The target was an IDEAL domain-containing protein from Paenibacillaceae, possibly a single domain of it: MFDSSSIIKMIDIAATQKNYKEIEKLINMMDIRVQHGIHSLLNESTIEVITENKDNINIASSVKEHIIWFHFYKVPWSDEMLDKLIKIYKEERYLALESRVISAIKSDEIDHSQINKLESTFSSKEFIKQIEIWKKRNSLS

The starting design was a 65-residue minibinder with three helices: SELEEMEDRAIRFYGRMYDEFLAIRERLEAAGESPEVIFEAIIEAPDGFPEFDEIEARLAELRAQ

Modelled complex:
């Protein structure tokens, strides 16, 4: 058995090779609690590979959700980032991504031009509350 | 619906939990702690959120209906 530190290094190597089956195998070898925290130690490029290739990597849905959430926390807020986030949200319904969007609203990361796209995608009570607060704060109401 | 109410509860819960993860990271990074120390704190942080397992289990149950 490899320790967690060694497995994480091997995941990073497998990601450079786009060896999705090896990534999947190595993640699944770890204890589930460790799996939920590996985003803290993986290279950002590895996180991106997992996010971009989520359908080829068969790991626990909650673990994948945490990794993908961390990806969208690390990348700069932009139209490109938001489009990718929305695509994954529509495919997987990861509620962590709606939480990420709500956080961006609360921290004034969003732009006026993104409002229609956000409102056509997200509809939770918390989202509606926070987008209305943002509109008032930014003189759009 | 019960699913919509549970999803809204989950969204608020994830907001709190992820804010805590980020606060832990920011504090430890500012203190100069290693990635390994930060990792250990992150894997222990869910212990402060006992409703996590309940929320995940209930969502799975409602989505299977």
């Amino acid at each position: 058995m490899f320790d967690s530190s060694s497995i994480i290094k091997m995941i990073d190597i497998a990601a450079t090779q786009k060896n999705y089956k090896e990534i999947e195998k190595l993640i699944n070898m770890m204890d589930i609690r460790v799996q939920h925290g590996i985003h803290s130690l993986l290279n950002e490029s590895t996180i991106e590979v997992i996010t971009e290739n989520k359908d080829n990597i068969n790991i626990a849905s909650s673990v994948k959700e945490h990794i993908i959430w961390f990806h969208f926390y690390k990348v700069p807020w932009s139209d490109e980032m938001l489009d990718k986030l929305i695509k994954i949200y529509k495919e997987e319904r990861y509620l962590a991504l709606e939480s990420r969007v709500i956080s961006a609203i609360k921290s004034d990361e969003i732009d006026h031009s993104q409002i229609n796209k956000l409102e056509s995608t997200f509809s939770s009570k918390e989202f509606i509350k926070q987008i209305e607060i943002w509109k008032k704060r930014n003189s759009l109401s | 619906s019960e699913l919509e109410e549970m999803e809204d509860r989950a969204i608020r819960f994830y907001g709190r939990m992820y804010d805590e993860f980020l606060a832990i990271r920011e504090r430890l990074e500012a203190a100069g702690e290693s990635p390994e120390v930060i990792f250990e704190a992150i894997i222990e942080a869910p212990d402060g959120f006992p409703e996590f397992d309940e929320i995940e289990a209930r969502l799975a149950e409602l989505r299977a209906q």

The site was largely helical. Binder helix 1 ran from target Lys125 and Glu126, past Leu95, Ala96 and Ser99, to an aromatic patch formed by His66, Trp69, Phe70 and Tyr73. Binder helix 2 lay against the target's stretch from Arg33 to Leu41. All structures and all effects on binding described here were computed rather than measured.

The p.Asp53Phe mutant was predicted to bind about as well as the starting design, which remained the current lead. In binder helix 3, Asp53 had made no steady contact, whereas the phenylalanine rested against target His36. Binder Glu56 also came close to target Glu65, and repulsion between those acids may have offset any gain.

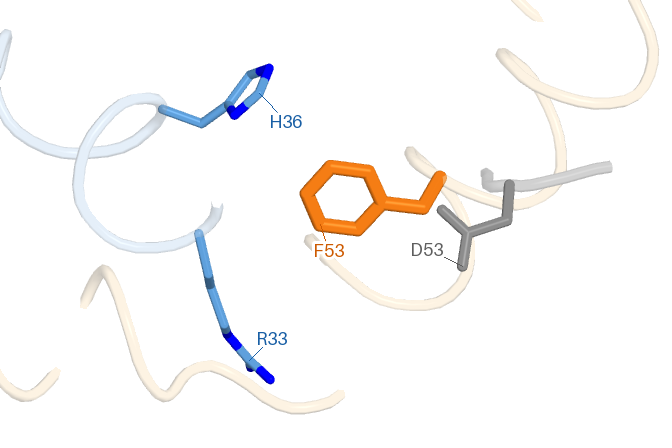
The p.Asp53Phe substitution near target Arg33 and His36, with the old side chain in gray, the new one in orange and target residues in blue. Each close-up shows one of several predicted models, with close polar atoms joined by dashes; some don't hold up in repeat predictions, and the text doesn't count them.

With p.Leu22Phe, predicted affinity declined from that of the current lead, and the substitution was dropped. Leu22, in binder helix 1, had nestled against target Trp69 and Tyr73. The phenylalanine kept Tyr73 but traded Trp69 for Phe70, suggesting that the larger, flatter side chain could not settle where leucine had.

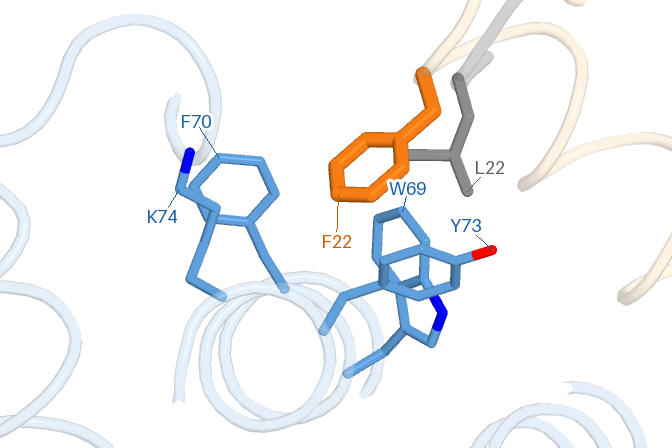
Binder p.Leu22Phe with target Trp69, Phe70, Tyr73 and Lys74.

When p.Phe39Tyr was evaluated, the predicted effect on binding was unfavorable, so Phe39 stayed. Either ring, projecting from binder helix 2, lay against target Val34, Gly37 and Leu41, so the contacts did not explain the loss. A hydroxyl may simply have been costly to bury on such a nonpolar surface.

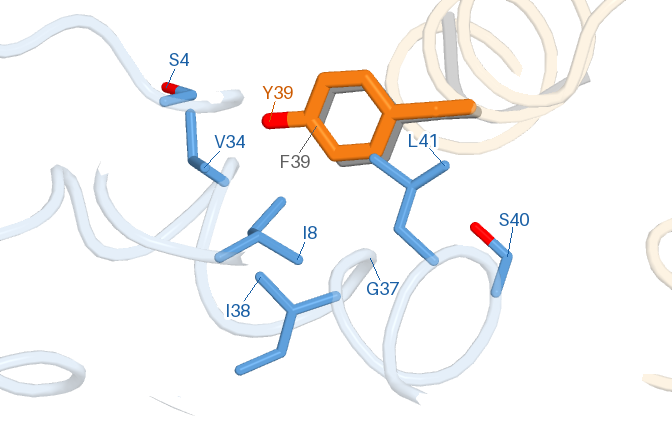
Binder p.Phe39Tyr with target residues including Val34, Gly37 and Leu41.

The modelled affinity of p.Tyr18Ala trailed that of the current lead, and it was set aside. Tyr18, in binder helix 1, had hydrogen-bonded to target His66 and packed against His66, Trp69 and Ala96. Alanine touched only Trp69 and Tyr73, and binder Phe21 replaced Leu22 against Trp69. Since both ring and hydroxyl were removed, this mutant could not show which had mattered.

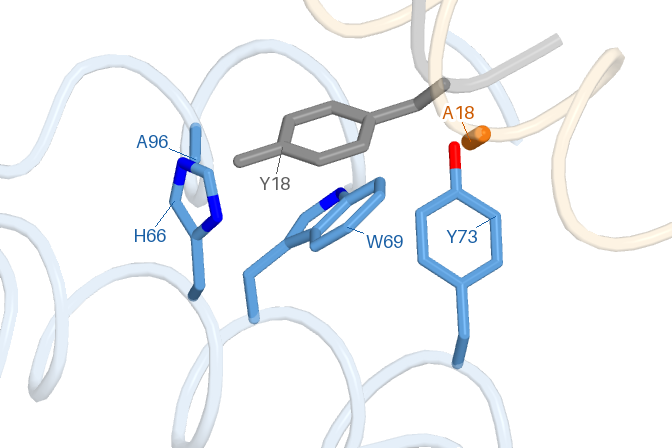
Binder p.Tyr18Ala with target His66, Trp69, Tyr73 and Ala96.

Together, p.Ile43Met and p.Pro46Tyr were expected to raise affinity, and this double mutant became the current lead. Both sat in binder helix 2. Ile43 had made a backbone hydrogen bond with target Arg33, whereas methionine packed against that residue. Pro46 had lacked a steady partner, but tyrosine reached target His36, as did binder Phe52. Fuller burial of Arg33 and His36 plausibly helped, though neither substitution could be credited alone.

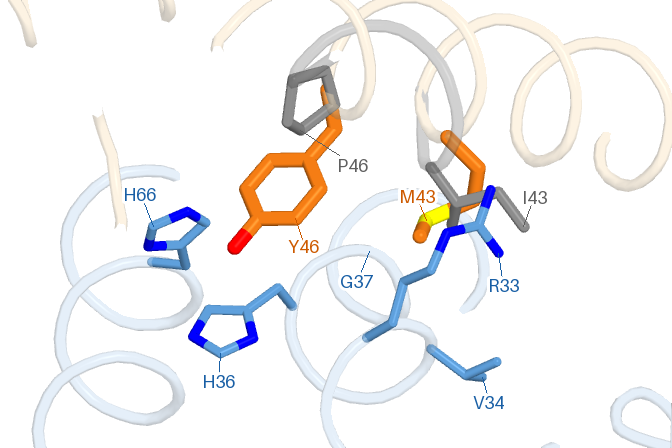
Binder p.Ile43Met and p.Pro46Tyr with target Arg33, Val34, His36, Gly37 and His66.

The p.Asp8Glu substitution was expected to leave the strength of the complex essentially unchanged, and it was not kept. Early in binder helix 1, Asp8 had hydrogen-bonded to the backbone of target Lys125 and Glu126. The longer glutamate kept the bond and packing with Lys125, lost the bond to Glu126 and touched Ser124. Apparently either acid could serve this edge of the site.

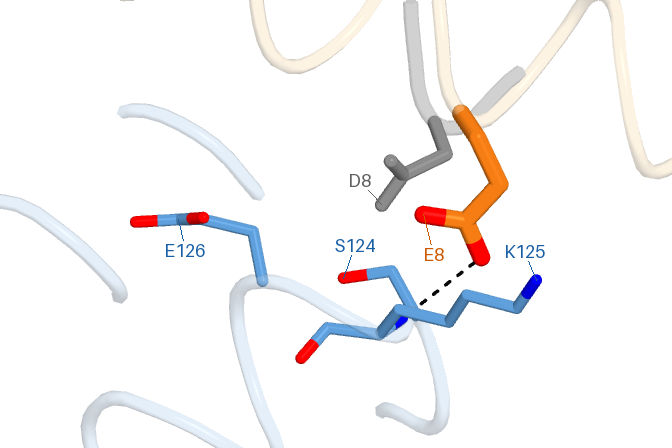
Binder p.Asp8Glu with target Ser124, Lys125 and Glu126.

The mutant carrying p.Met43Leu and p.Tyr46Pro was judged strongly detrimental to predicted binding and was discarded. Binder Leu43 lay against target Val34 instead of Arg33, and the restored proline gave up target His36. In binder helix 1, Tyr14 also lost target Ala96, and Tyr18 lost its hydrogen bond to His66. Weakening the grip of helix 2 seemed to have unsettled the wider interface, though the two effects could not be separated.

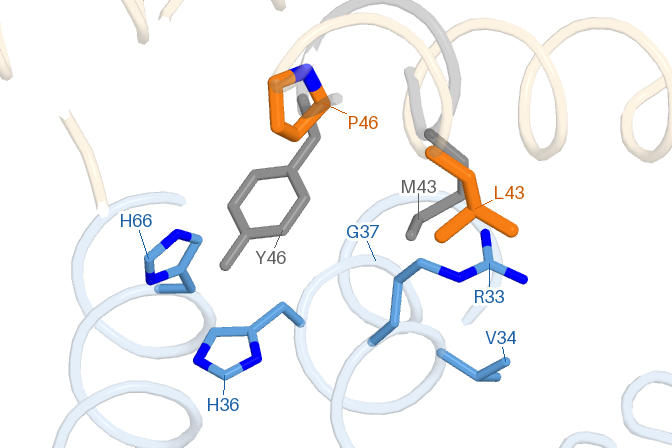
Binder p.Met43Leu and p.Tyr46Pro with target Arg33, Val34, His36, Gly37 and His66.

For p.Phe52Tyr, predicted affinity improved on the current lead, and the substitution was carried forward. The ring in binder helix 3 packed against target His36 and His66 both before and after, so no new contact accounted for the gain. Two histidines make fairly polar surroundings, which may have suited a hydroxyl better than the surface around binder position 39 did.

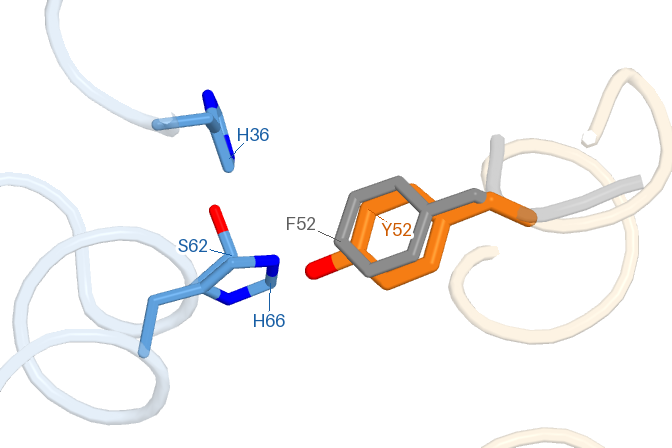
Binder p.Phe52Tyr with target His36, Ser62 and His66.

The combination of p.Leu22Phe and p.Glu29Arg drew an unfavorable binding prediction and was not adopted. Binder Phe22 held target Tyr73 but again lost Trp69. Further along helix 1, Glu29 had made no steady contact, and arginine there brought a positive charge close to target Lys74. Poorer packing, repulsion or both could have been responsible.

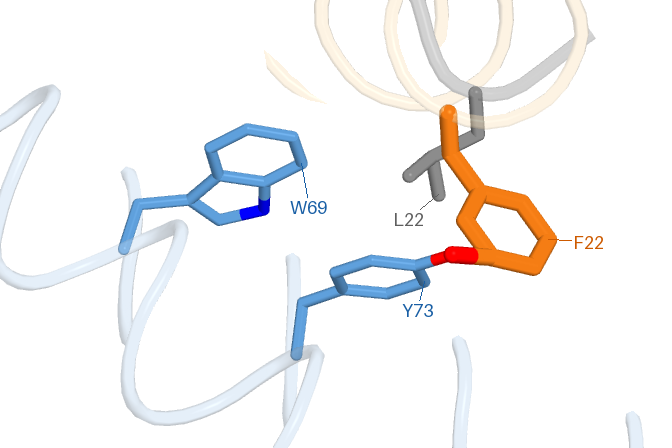
Binder p.Leu22Phe with target Trp69 and Tyr73.

On its own in this background, p.Leu22Phe gave a computed affinity below that of the current lead, so Leu22 was retained. The ring once more touched target Tyr73 without Trp69, and a new hydrogen bond from binder Asp19 to Tyr73 did not make up the difference. Lost packing on Trp69 was common to all three Phe22 mutants, making it the likeliest cause.

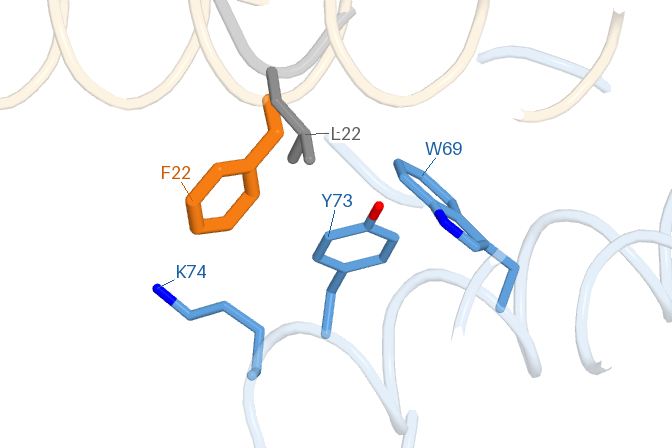
Binder p.Leu22Phe with target Trp69, Tyr73 and Lys74.

Introducing p.Met43Gln and p.Tyr46Arg was expected to lower affinity, and the current lead stood. Binder Gln43 replaced the packing on target Arg33 with a hydrogen bond to its backbone, while Arg46 only grazed target His36. Binder Tyr18 also stopped packing against target His66. Flexible polar side chains probably covered this surface less well than methionine and an aromatic ring had together.

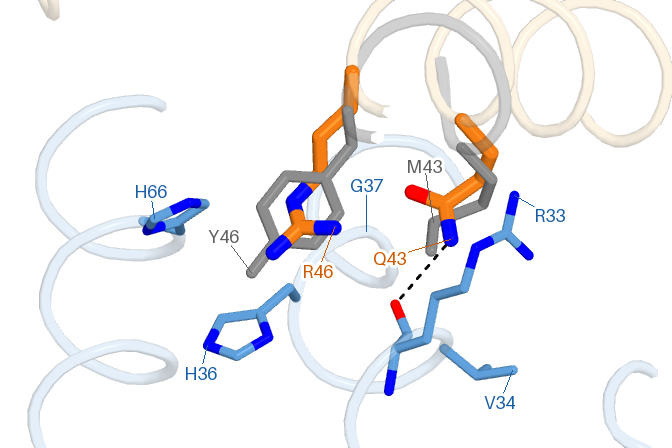
Binder p.Met43Gln and p.Tyr46Arg with target Arg33, Val34, His36, Gly37 and His66.

The p.Tyr14Phe mutant was expected to form about as strong a complex as the current lead, which therefore kept its tyrosine. Both rings, in binder helix 1, rested on target Leu95 and Ala96. The hydroxyl appeared to contribute little to this hydrophobic contact.

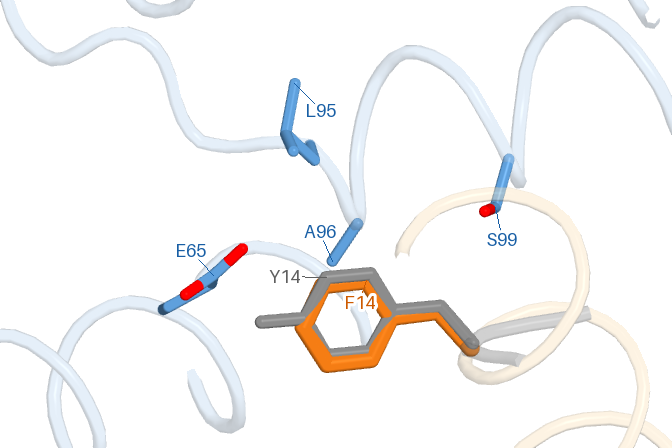
Binder p.Tyr14Phe with target Glu65, Leu95, Ala96 and Ser99.

Paired, p.Phe39Gly and p.Tyr46Phe proved highly detrimental to modelled binding, and neither was kept. Binder Phe39 had covered target Val34, Gly37 and Leu41, but glycine merely brushed Ser40 and Leu41. Binder Phe46 still met target His36, while Met43 shifted from target Arg33 to Val34. Glycine both removes a hydrophobic anchor and tends to destabilize helices, so it was the stronger suspect, although it was not tested alone.

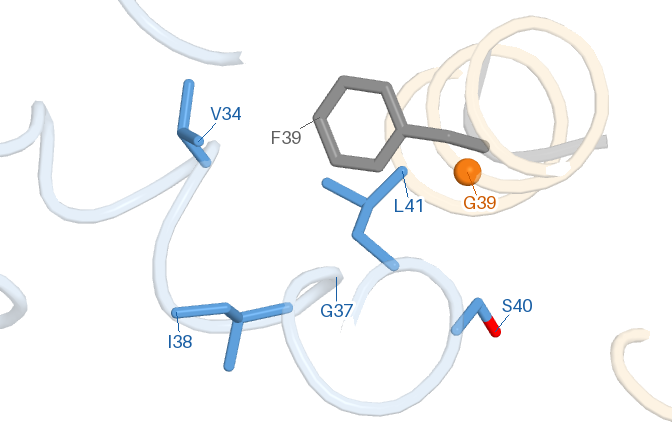
Binder p.Phe39Gly with target Val34, Gly37, Ile38, Ser40 and Leu41.

With p.Tyr14Arg, predicted affinity fell far below the current lead, and the mutant was abandoned. Arginine still lay along target Leu95 and Ala96 and even added a salt bridge to Glu65. However, binder Leu59 lost target Leu95, and Ile11 and Gly15 lost their contacts with Ser99. Given that phenylalanine had been tolerated, the salt bridge probably could not repay the cost of replacing a ring with a charge in this nonpolar spot.

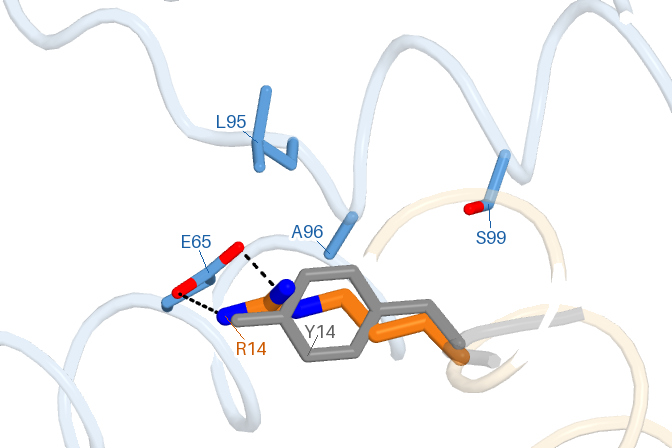
Binder p.Tyr14Arg with target Glu65, Leu95, Ala96 and Ser99.

The predicted effect of p.Tyr18Phe was favorable, and this mutant took over as the current lead. Phenylalanine kept the packing on target His66, Trp69 and Ala96 while giving up the hydrogen bond to His66, which binder Tyr52 now supplied. Binder Glu7 also gained a salt bridge to target Arg93, and Tyr46 reached Arg33. Set beside the alanine result, this suggested that position 18 needed the ring, and that His66 might be better served by the hydroxyl at 52.

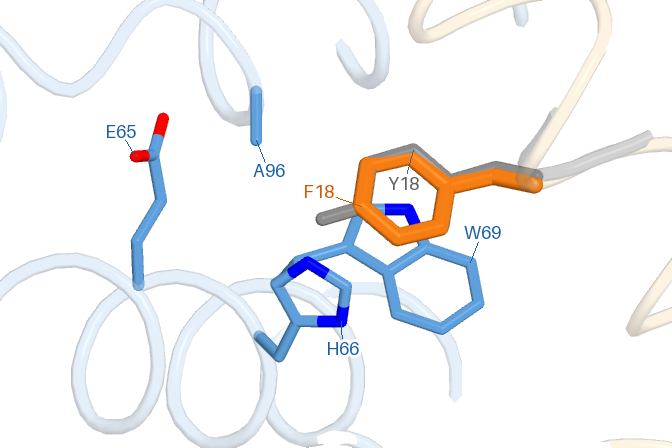
Binder p.Tyr18Phe with target Glu65, His66, Trp69 and Ala96.

The computed affinity of p.Glu56Lys roughly equaled that of the current lead, so Glu56 remained. In binder helix 3, the glutamate had sat close to the like charge of target Glu65, whereas lysine rested against Ser62. Binder Tyr46 gained a hydrogen bond to target His36, but Tyr52 lost its packing there. Either these changes canceled, or the repulsion had been mild.

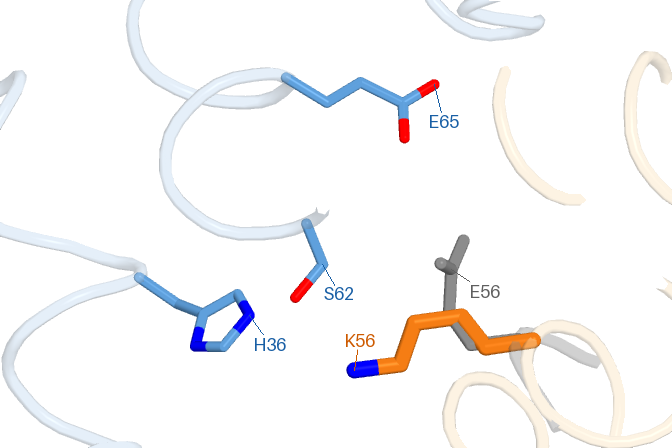
Binder p.Glu56Lys with target His36, Ser62 and Glu65.

The best design overall thus carried p.Tyr18Phe, p.Ile43Met, p.Pro46Tyr and p.Phe52Tyr. It was predicted to bind far better than the starting design, with a confidently modelled interface.

Its sequence was: SELEEMEDRAIRFYGRMFDEFLAIRERLEAAGESPEVIFEAIMEAYDGFPEYDEIEARLAELRAQ

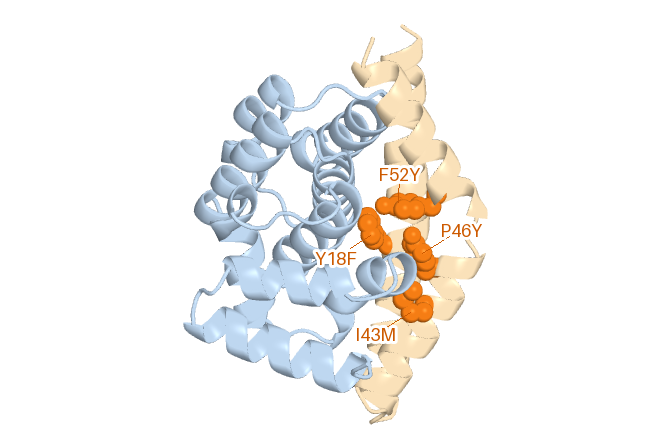
The final complex, with the target in pale blue, the binder in pale orange and the side chains that differ from the start as orange spheres.

For this target, the predictions favored well-fitted hydrophobic and aromatic side chains at the center of the interface. In binder helix 1, that meant either tyrosine or phenylalanine at 14 over target Leu95 and Ala96, phenylalanine at 18 against His66 and Trp69, and leucine at 22 against Trp69 and Tyr73. In helix 2, they favored phenylalanine at 39 on target Val34, Gly37 and Leu41, with Met43 and Tyr46 as a pair covering Arg33 and His36. In helix 3, they favored tyrosine at 52, touching both target histidines and able to hydrogen-bond to His66.

The edges were more forgiving, accepting either acid at binder position 8, either charge at 56, and aspartate or phenylalanine at 53. The predictions argued against arginine at 14, alanine at 18, phenylalanine at 22 and tyrosine at 39. They also disfavored replacing the 43 and 46 pair with leucine and proline or with glutamine and arginine, and probably glycine at 39. An added salt bridge or hydrogen bond did not rescue predicted binding when the central packing was disturbed.